# Refining a nanobody against the glucitol operon repressor

Target, the glucitol operon repressor from Lachnospiraceae: MKNERKDEIIRMISENRMVKAQDIAKTFQVSMETVRRDLAELEQSNVIRRVHGGAVLNLAYSMEPDFSYREINNFEEKILIGKQAVSFVENGETIIIDIGTTALEFARFLKGKKKVTVLTGSIKIAAELMDDPDIRVIVLGGFVRAGEGTISGYWAEDMIDKFQVDKVFMGVGALNARHGIMDYNIEESNLRRHYVEHAKEVIALADYSKFGISALNEACPVERITHLITDEKADKRIIKELKDLGVNVTIV

Starting nanobody, numbered sequentially along its chain: EVQLVESGGRLVRTGGSLRLSCAASGFTFSNNNMGWFRQAPGKEREVVAAISGSGGRTWHADSVKGRFTISRDNAKNTVYLQMNSLKPEDTAVYYCAAVLRLGYGNFRAIYWGQGTQVTVSS

Here is the predicted structure of the unmutated complex.
Amino acid sequence: MKNERKDEIIRMISENRMVKAQDIAKTFQVSMETVRRDLAELEQSNVIRRVHGGAVLNLAYSMEPDFSYREINNFEEKILIGKQAVSFVENGETIIIDIGTTALEFARFLKGKKKVTVLTGSIKIAAELMDDPDIRVIVLGGFVRAGEGTISGYWAEDMIDKFQVDKVFMGVGALNARHGIMDYNIEESNLRRHYVEHAKEVIALADYSKFGISALNEACPVERITHLITDEKADKRIIKELKDLGVNVTIV
Amino acid sequence: EVQLVESGGRLVRTGGSLRLSCAASGFTFSNNNMGWFRQAPGKEREVVAAISGSGGRTWHADSVKGRFTISRDNAKNTVYLQMNSLKPEDTAVYYCAAVLRLGYGNFRAIYWGQGTQVTVSS
């Protein structure tokens, strides 16, 4: 209930550009104290920016919402996308699982595959898979981003350059037909470019909220995306543009 | 269940024309690239042509450029291969496939049809 209200508040702000706290309280039948607490939590997680009497969506390209917020935001969609992504993995394959909350959900469903090798720059994903006897985990070495548990830097880039993998399952910070997969952290985006160069197939995992927005860095051009897994709320116009460019699409 | 059913393969004379059709079901046709492959006796299966899910982009192997044209009708869930100026070396079993674009003229089939025989006589 509390998390659902925060998701609804974000949607309300997205639709109206700016929303007053009084309107939120009326809409959700909650006290102003509850609204102020919700907005403070969303601001602390970099999802919104508070303004006089209300809130606006945080549109700074370099400001990514916190991992803990992203983990619960659009949770149902991320579960469906992650579960569907398992069907793209064949026993015996070597794959890269990128970083992010949708990729983490995918990793959680991967159990049951046999003789799969997973390369990842995510400590969280490595921890999820490390005890599965049928999955061999290779963790990239490098600099760790606090809170995210993600690895980047030239040691990770040099390490990945020694591999050729079957598939990379990429998380998405932002997606559009002009620039492809974009993301907020420059060092992590650099590592993603190396993934794209060493994978036969690039599978994008993106819920609807990633469509039609921009982020700081281009990580994967559209022509290198082989497949997109997304939910039913995804922007149909952008989906059509991606299909025009030869991206296969699965809608969960 | 996914089904791809090819039709239209037959014997034709050198220089002749033939149109292959492939009816698709069991998946969202317009969300997927489609392609035609062929396998001549004693040879490996090779991609002949491919087309994007919307139909906006096509690819043709060098050996068939200018002679073969791939097209699709998303309202009918059907992909076509128009083959003109046929040569004896075009003799093969032709397969319809749903494909992923891998780049540099490379494609990987996700779903296969059963094939239709095309024979080009001298």
């Amino acid at each position: 209930m509390k998390n659902e209200r925060k998701d609804e508040i974000i949607r309300m702000i997205s639709e109206n550009r700016m929303v007053k706290a009084q309107d939120i309280a009326k809409t959700f039948q909650v006290s102003m104290e509850t609204v102020r607490r919700d907005l403070a939590e969303l601001e602390q997680s970099n999802v919104i920016r508070r303004v006089h009497g209300g809130a606006v969506l945080n549109l700074a390209y370099s400001m990514e919402p916190d991992f803990s917020y992203r983990e619960i935001n659009n949770f149902e969609e991320k579960i469906l996308i992650g579960k569907q992504a398992v069907s793209f993995v064949e026993n015996g394959e070597t794959i890269i699982i990128d970083i992010g909350t949708t990729a983490l959900e995918f990793a959680r469903f991967l159990k049951g595959k046999k003789k799969v090798t997973v390369l990842t720059g995510s400590i969280k994903i490595a921890a999820e898979l490390m005890d599965d006897p049928d999955i061999r985990v290779i963790v990239l070495g490098g600099f760790v981003r606090a809170g995210e548990g993600t690895i980047s830097g030239y040691w990770a880039e040099d390490m990945i350059d020694k591999f050729q993998v079957d598939k990379v399952f990429m998380g998405v910070g932002a997606l559009n037909a002009r620039h492809g997969i974009m993301d907020y952290n420059i060092e992590e985006s650099n590592l993603r470019r190396h993934y794209v160069e060493h994978a036969k197939e690039v599978i994008a995992l993106a819920d609807y909220s990633k469509f039609g927005i921009s982020a700081l860095n281009e990580a994967c051009p559209v022509e290198r995306i082989t497949h997109l897994i997304t939910d039913e709320k995804a922007d149909k116009r952008i989906i059509k543009e991606l299909k025009d460019l030869g991206v296969n699409v699965t809608i969960v | 269940e996914v089904q791809l059913v090819e039709s239209g393969g037959r014997l034709v004379r050198t220089g002749g024309s033939l149109r292959l059709s492939c009816a698709a079901s069991g998946f969202t046709f317009s969300n997927n690239n489609m392609g035609w492959f062929r396998q001549a006796p004693g040879k490996e299966r090779e991609v002949v042509a491919a087309i994007s899910g919307s139909g906006g982009r096509t690819w043709h192997a060098d050996s068939v450029k200018g002679r073969f044209t791939i097209s699709r009708d998303n309202a009918k869930n059907t992909v076509y291969l128009q083959m003109n100026s046929l040569k004896p070396e075009d003799t093969a079993v032709y397969y319809c496939a749903a494909v992923l674009r891998l780049g540099y003229g490379n494609f990987r089939a996700i779903y296969w049809g059963q094939g239709t025989q095309v024979t080009v006589s001298s």

All the structures and outcomes here were predicted by computer, and none was measured in the lab.

Step 1. Swapping arginine for phenylalanine in the nanobody's CDR3 loop, R101F, was predicted to diminish binding sharply. R101 had hydrogen-bonded to the target's backbone at V222, E223, I225 and L245 while resting against E223 and G246. The variant could not be placed reliably on the target, probably because a phenyl ring has none of the hydrogen-bond donors that suit arginine to exposed backbone oxygens.

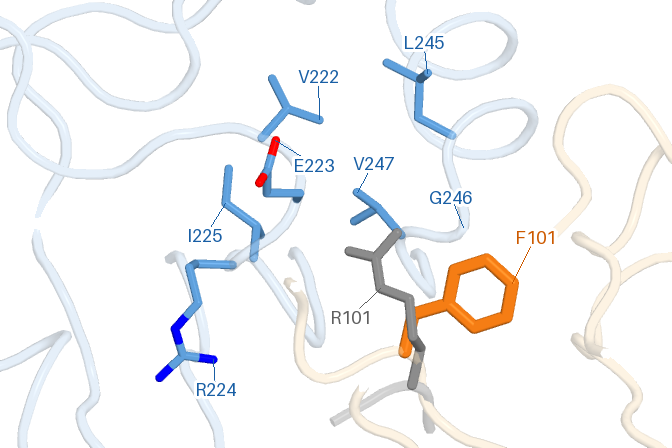
R101F beside target residues V222, E223, I225 and L245, with the old side chain in gray, the new one in orange and the target's residues in blue. Dashes in these pictures mark polar contacts in a single prediction; a bond that most other predictions lack is treated as absent in the text.

Step 2. Next door, L102G also brought a large drop in predicted binding relative to the starting design. The leucine had leaned on the target's E201, and with glycine no dependable complex emerged. Removing the side chain may have both taken away that support and made CDR3 too flexible.

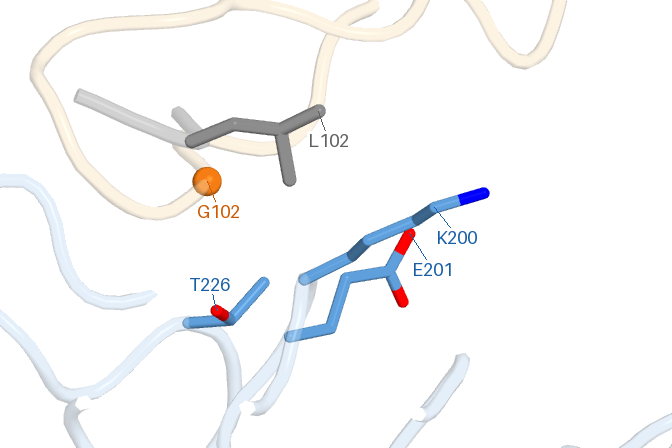
L102G with the target's K200, E201 and T226.

Step 3. In CDR1, N31D was predicted to diminish binding greatly. N31 had made a hydrogen bond to the target's K243 and lain against V249, bonding to it backbone to backbone. Aspartate might seem a natural partner for a lysine, yet the variant had no clear binding position. Perhaps the site needed the amide's hydrogen-bond donor, or tolerated a charge poorly.

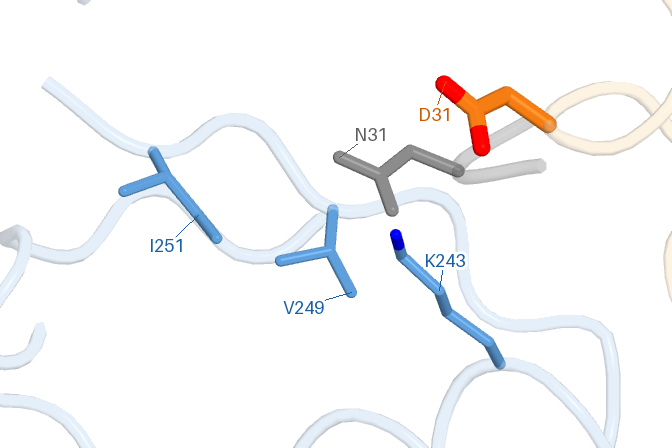
N31D near target residues K243, V249 and I251.

Step 4. With N31M, predicted binding again fell far below that of the start. Methionine is uncharged, but it is longer and greasier than asparagine and ill suited to hydrogen bonding with the target's K243. The complex was too uncertain to show new contacts, though the result suggested that neutrality alone was not enough.

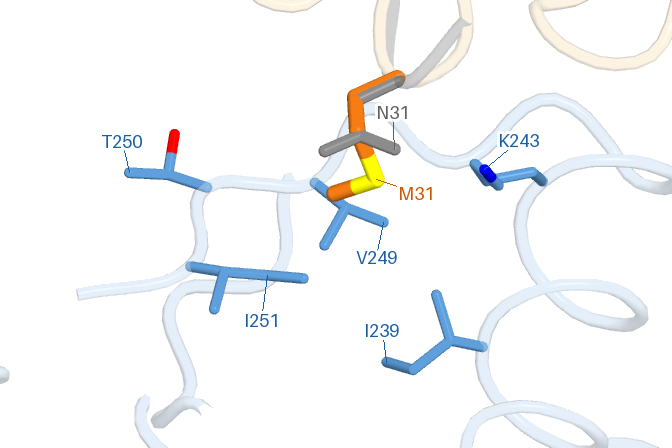
N31M laid onto the earlier design's pose, with the target's K243, V249 and I251.

Step 5. The CDR1 swap N32Y was predicted to diminish binding. Asparagine had hydrogen-bonded to the target's N248, whereas tyrosine simply lay against N248 and H227. The nanobody's L100 also picked up a contact with the target's E201, but the added touching surface apparently did not repay the lost polar bond.

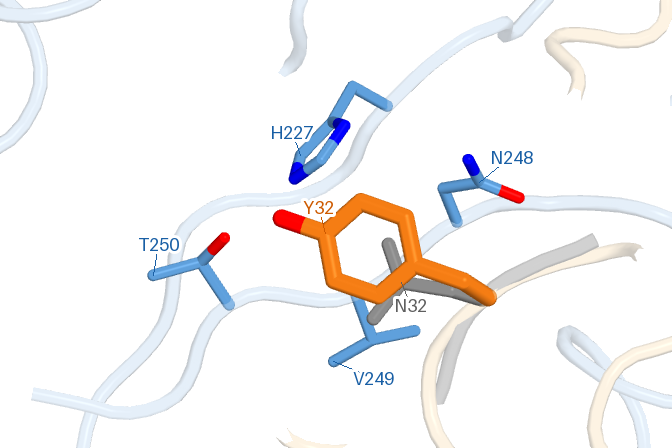
N32Y alongside H227 and N248 of the target.

Step 6. Back in CDR3, L102T diminished predicted binding. Where leucine had sat against the target's E201, threonine only grazed it and K200, so the shorter side chain probably lacked reach. The nanobody's L100 and the backbone of R101 gained contacts with the target's T226, without making up the difference.

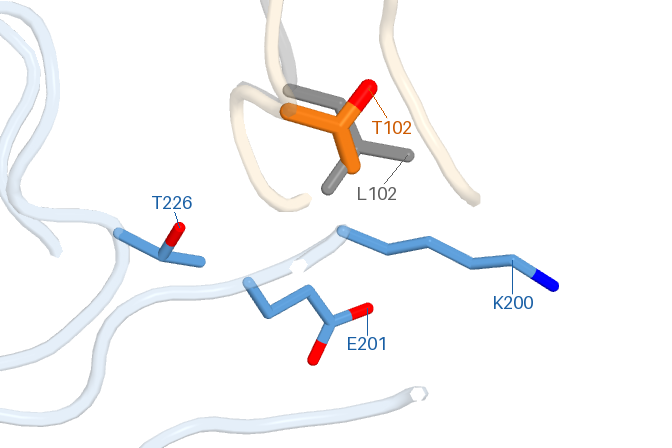
L102T and the nearby target residues K200, E201 and T226.

Step 7. A steep loss of binding was predicted for V99L, also in CDR3. V99 had bonded to the target's N248 through its backbone, which leucine shares, so the contacts did not explain why the variant found no convincing fit. The larger side chain may have disturbed the loop's own shape.

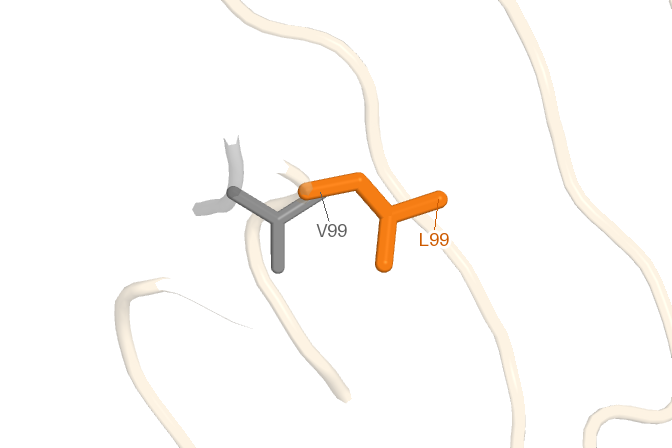
V99L, with no target residue close enough to be drawn.

Step 8. In CDR2, S52Y was predicted to diminish binding severely. The small serine had just brushed the target's K243, D244 and G246. With tyrosine the nanobody's placement became unreliable, plausibly because there was no room for a ring. The starting sequence remained the best design so far.

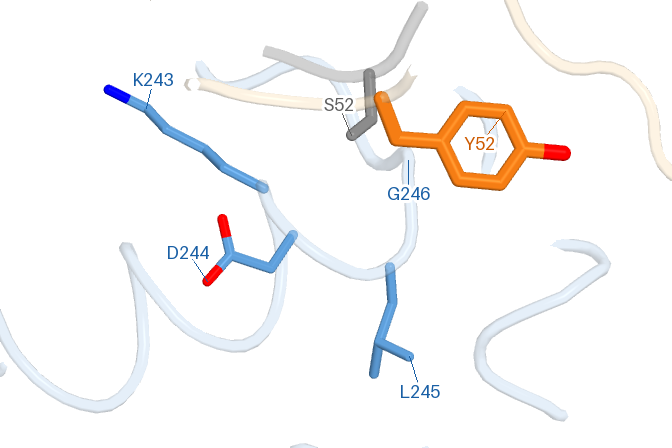
S52Y next to the target's K243, D244 and G246.

Step 9. G103N, in CDR3, was predicted to boost binding. Glycine had made no lasting contact, but asparagine hydrogen-bonded to the target's backbone at V196 and A199 and to R224. It also rested on the target's K200, while its own backbone bonded to R224 and to the backbone of K200. Nearby, the nanobody's L100 gained contact with the target's T226, and R101 let go of V222, I225 and G246 on the target. The new polar anchor seemed to outweigh those losses, and the variant became the best design so far.

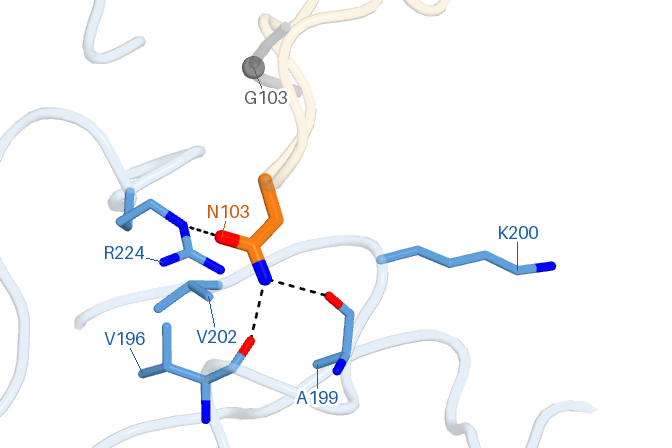
G103N with the old binder laid onto the new pose, among target residues V196, A199, K200 and R224.

Step 10. Replacing that new asparagine, N103F, diminished predicted binding. Phenylalanine lay against the target's R224 but kept none of the position's hydrogen bonds. Although the nanobody's R101 gained bonds to the target's backbone at V222, I225 and G246, the network around N103 appeared to be worth more.

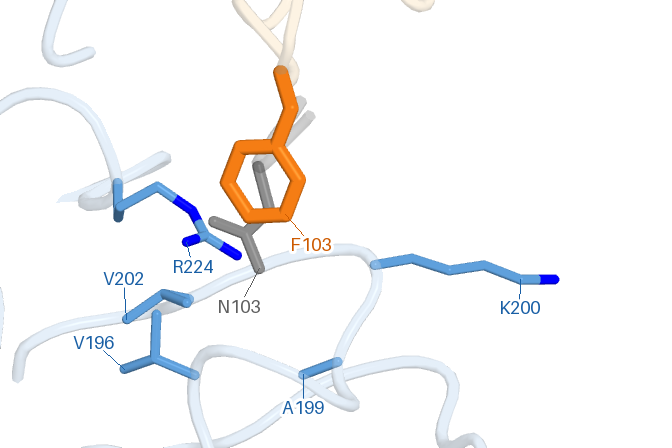
N103F amid the target's V196, A199, K200 and R224.

Step 11. S54K, in CDR2, was predicted to diminish binding by a wide margin. Serine had nestled against the target's K243 and D244, hydrogen-bonding to both the side chain and the backbone of D244. Lysine could in principle pair with that aspartate, but no trustworthy complex was found. It may have been too long, or been repelled by the target's K240 and K243.

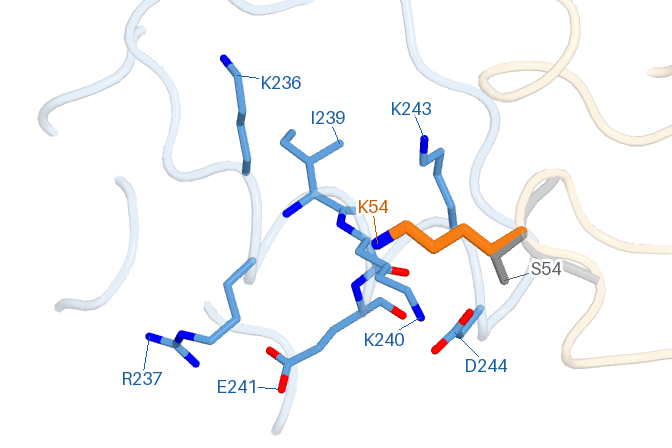
S54K laid onto the earlier design's pose, near target residues K240, K243 and D244.

Step 12. Predicted binding dropped heavily with N31Q. Glutamine carries the same amide as asparagine, one carbon farther out, yet the nanobody no longer had a well-defined position. Together with the aspartate and methionine results, this suggested that the fit against the target's K243 and V249 depended on both asparagine's chemistry and its length.

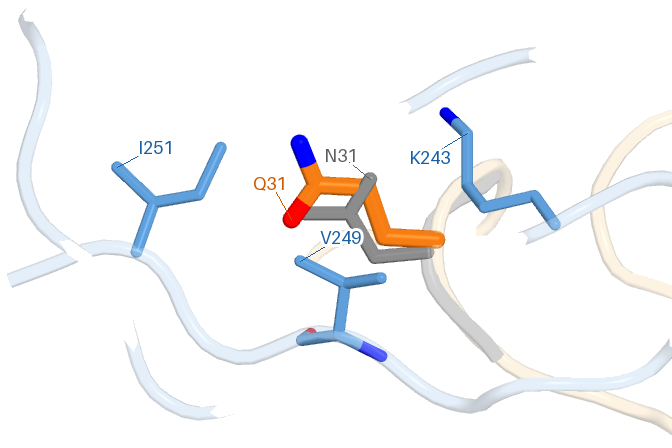
N31Q laid onto the earlier design's pose, beside the target's K243, V249 and I251.

Step 13. N103W was predicted to diminish binding compared with the best design so far. Like phenylalanine, tryptophan traded the position's hydrogen bonds for contact with the target's R224, and the nanobody's R101 again bonded to the target's backbone at V222, I225 and G246. This spot seemed to prefer a compact polar group to an aromatic surface, and N103 stayed.

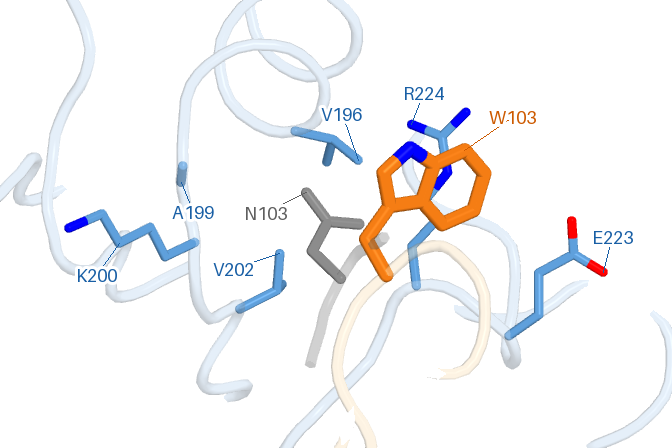
N103W with V196, A199, K200 and R224 of the target.

Step 14. L102Q was predicted to boost binding, and it was carried forward with G103N. Glutamine kept leucine's contact with the target's E201 and added a hydrogen bond to it. It probably offered the reach that glycine and threonine lacked, along with a donor suited to a carboxylate. Elsewhere, the nanobody's R57 settled against the target's L245, while hydrogen bonds were lost from the nanobody's S30 to the target's K243, from S54 to the D244 backbone and from N103 to the V196 backbone.

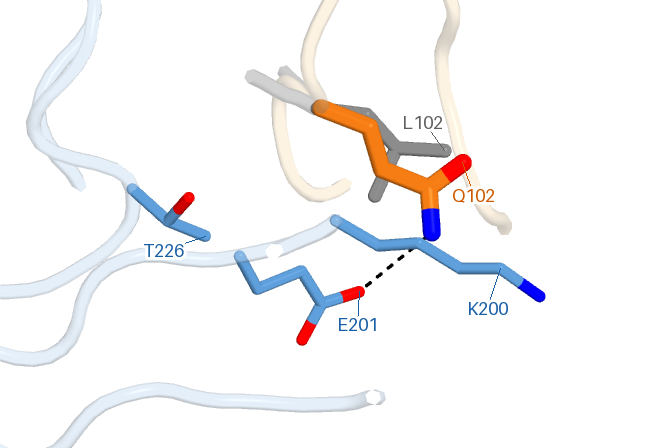
L102Q beside target residues K200, E201 and T226.

Step 15. In CDR1, N32T diminished predicted binding and was not kept. Threonine hardly reached the target's N248, to which asparagine had hydrogen-bonded. The nanobody's S30 and S54 recovered the bonds lost in the previous step, and its R57 left the target's L245. As with tyrosine, losing the bond to N248 was the likely cost.

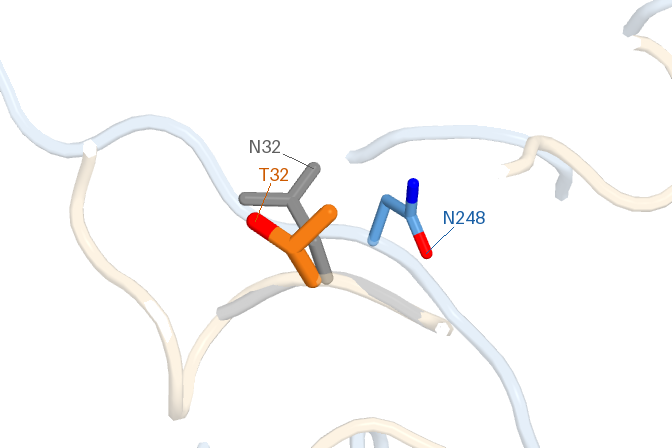
N32T and the target's N248.

Step 16. A boost in binding was predicted for S54T, which joined the best design so far. Like serine, threonine sat against the target's K243 and D244 and hydrogen-bonded to D244, so the contacts did not account for the gain. Its extra methyl group may have steadied the hydroxyl without bringing lysine's length or charge.

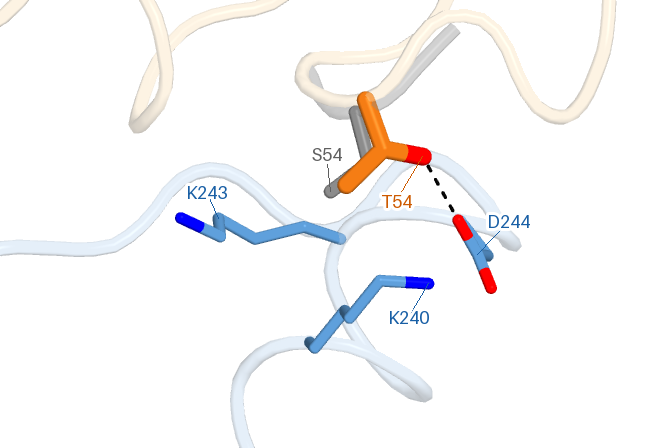
S54T near the target's K240, K243 and D244.

The best design overall was S54T+L102Q+G103N. Together, these swaps were predicted to boost binding greatly over the start, and the interface was modelled with confidence.

Final nanobody: EVQLVESGGRLVRTGGSLRLSCAASGFTFSNNNMGWFRQAPGKEREVVAAISGTGGRTWHADSVKGRFTISRDNAKNTVYLQMNSLKPEDTAVYYCAAVLRQNYGNFRAIYWGQGTQVTVSS

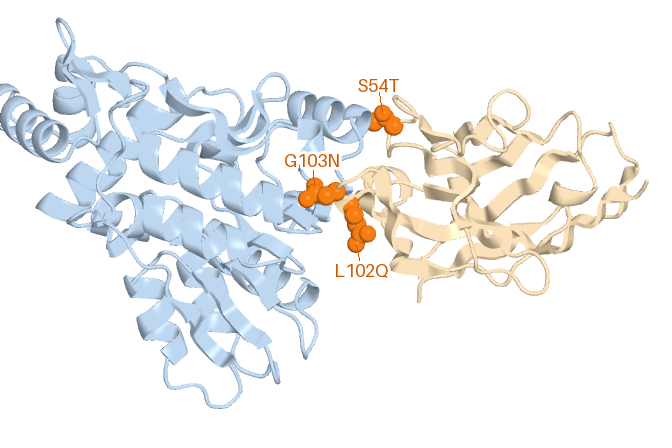
The whole final complex, with the target in pale blue, the nanobody in pale orange and the side chains changed by S54T+L102Q+G103N as orange spheres.

For this target, the predictions favored polar side chains of well-matched length, often bonding to the target's backbone. In CDR1 that meant keeping N31 against the target's K243 and V249, and N32 against N248. The nanobody's N33, never varied, also bonded to the target's G246 and N248. In CDR2 it meant small hydroxyl residues at the target's D244: T54, and S52, which bonded to that residue's backbone in the final complex.

In CDR3, the predictions favored valine at 99, arginine at 101 for the target's backbone at E223 and L245, glutamine at 102 for its E201, and asparagine at 103 for its A199 and K200. The nanobody's L100 lay against the target's T226 and N248, and R108 formed a salt bridge with the target's E201 close to the like-charged K167, but neither position was tested. The swaps to avoid, by these predictions, were aromatic rings in place of polar side chains, short residues at 102, lysine at 54, and even modest lengthening at 31 or 99.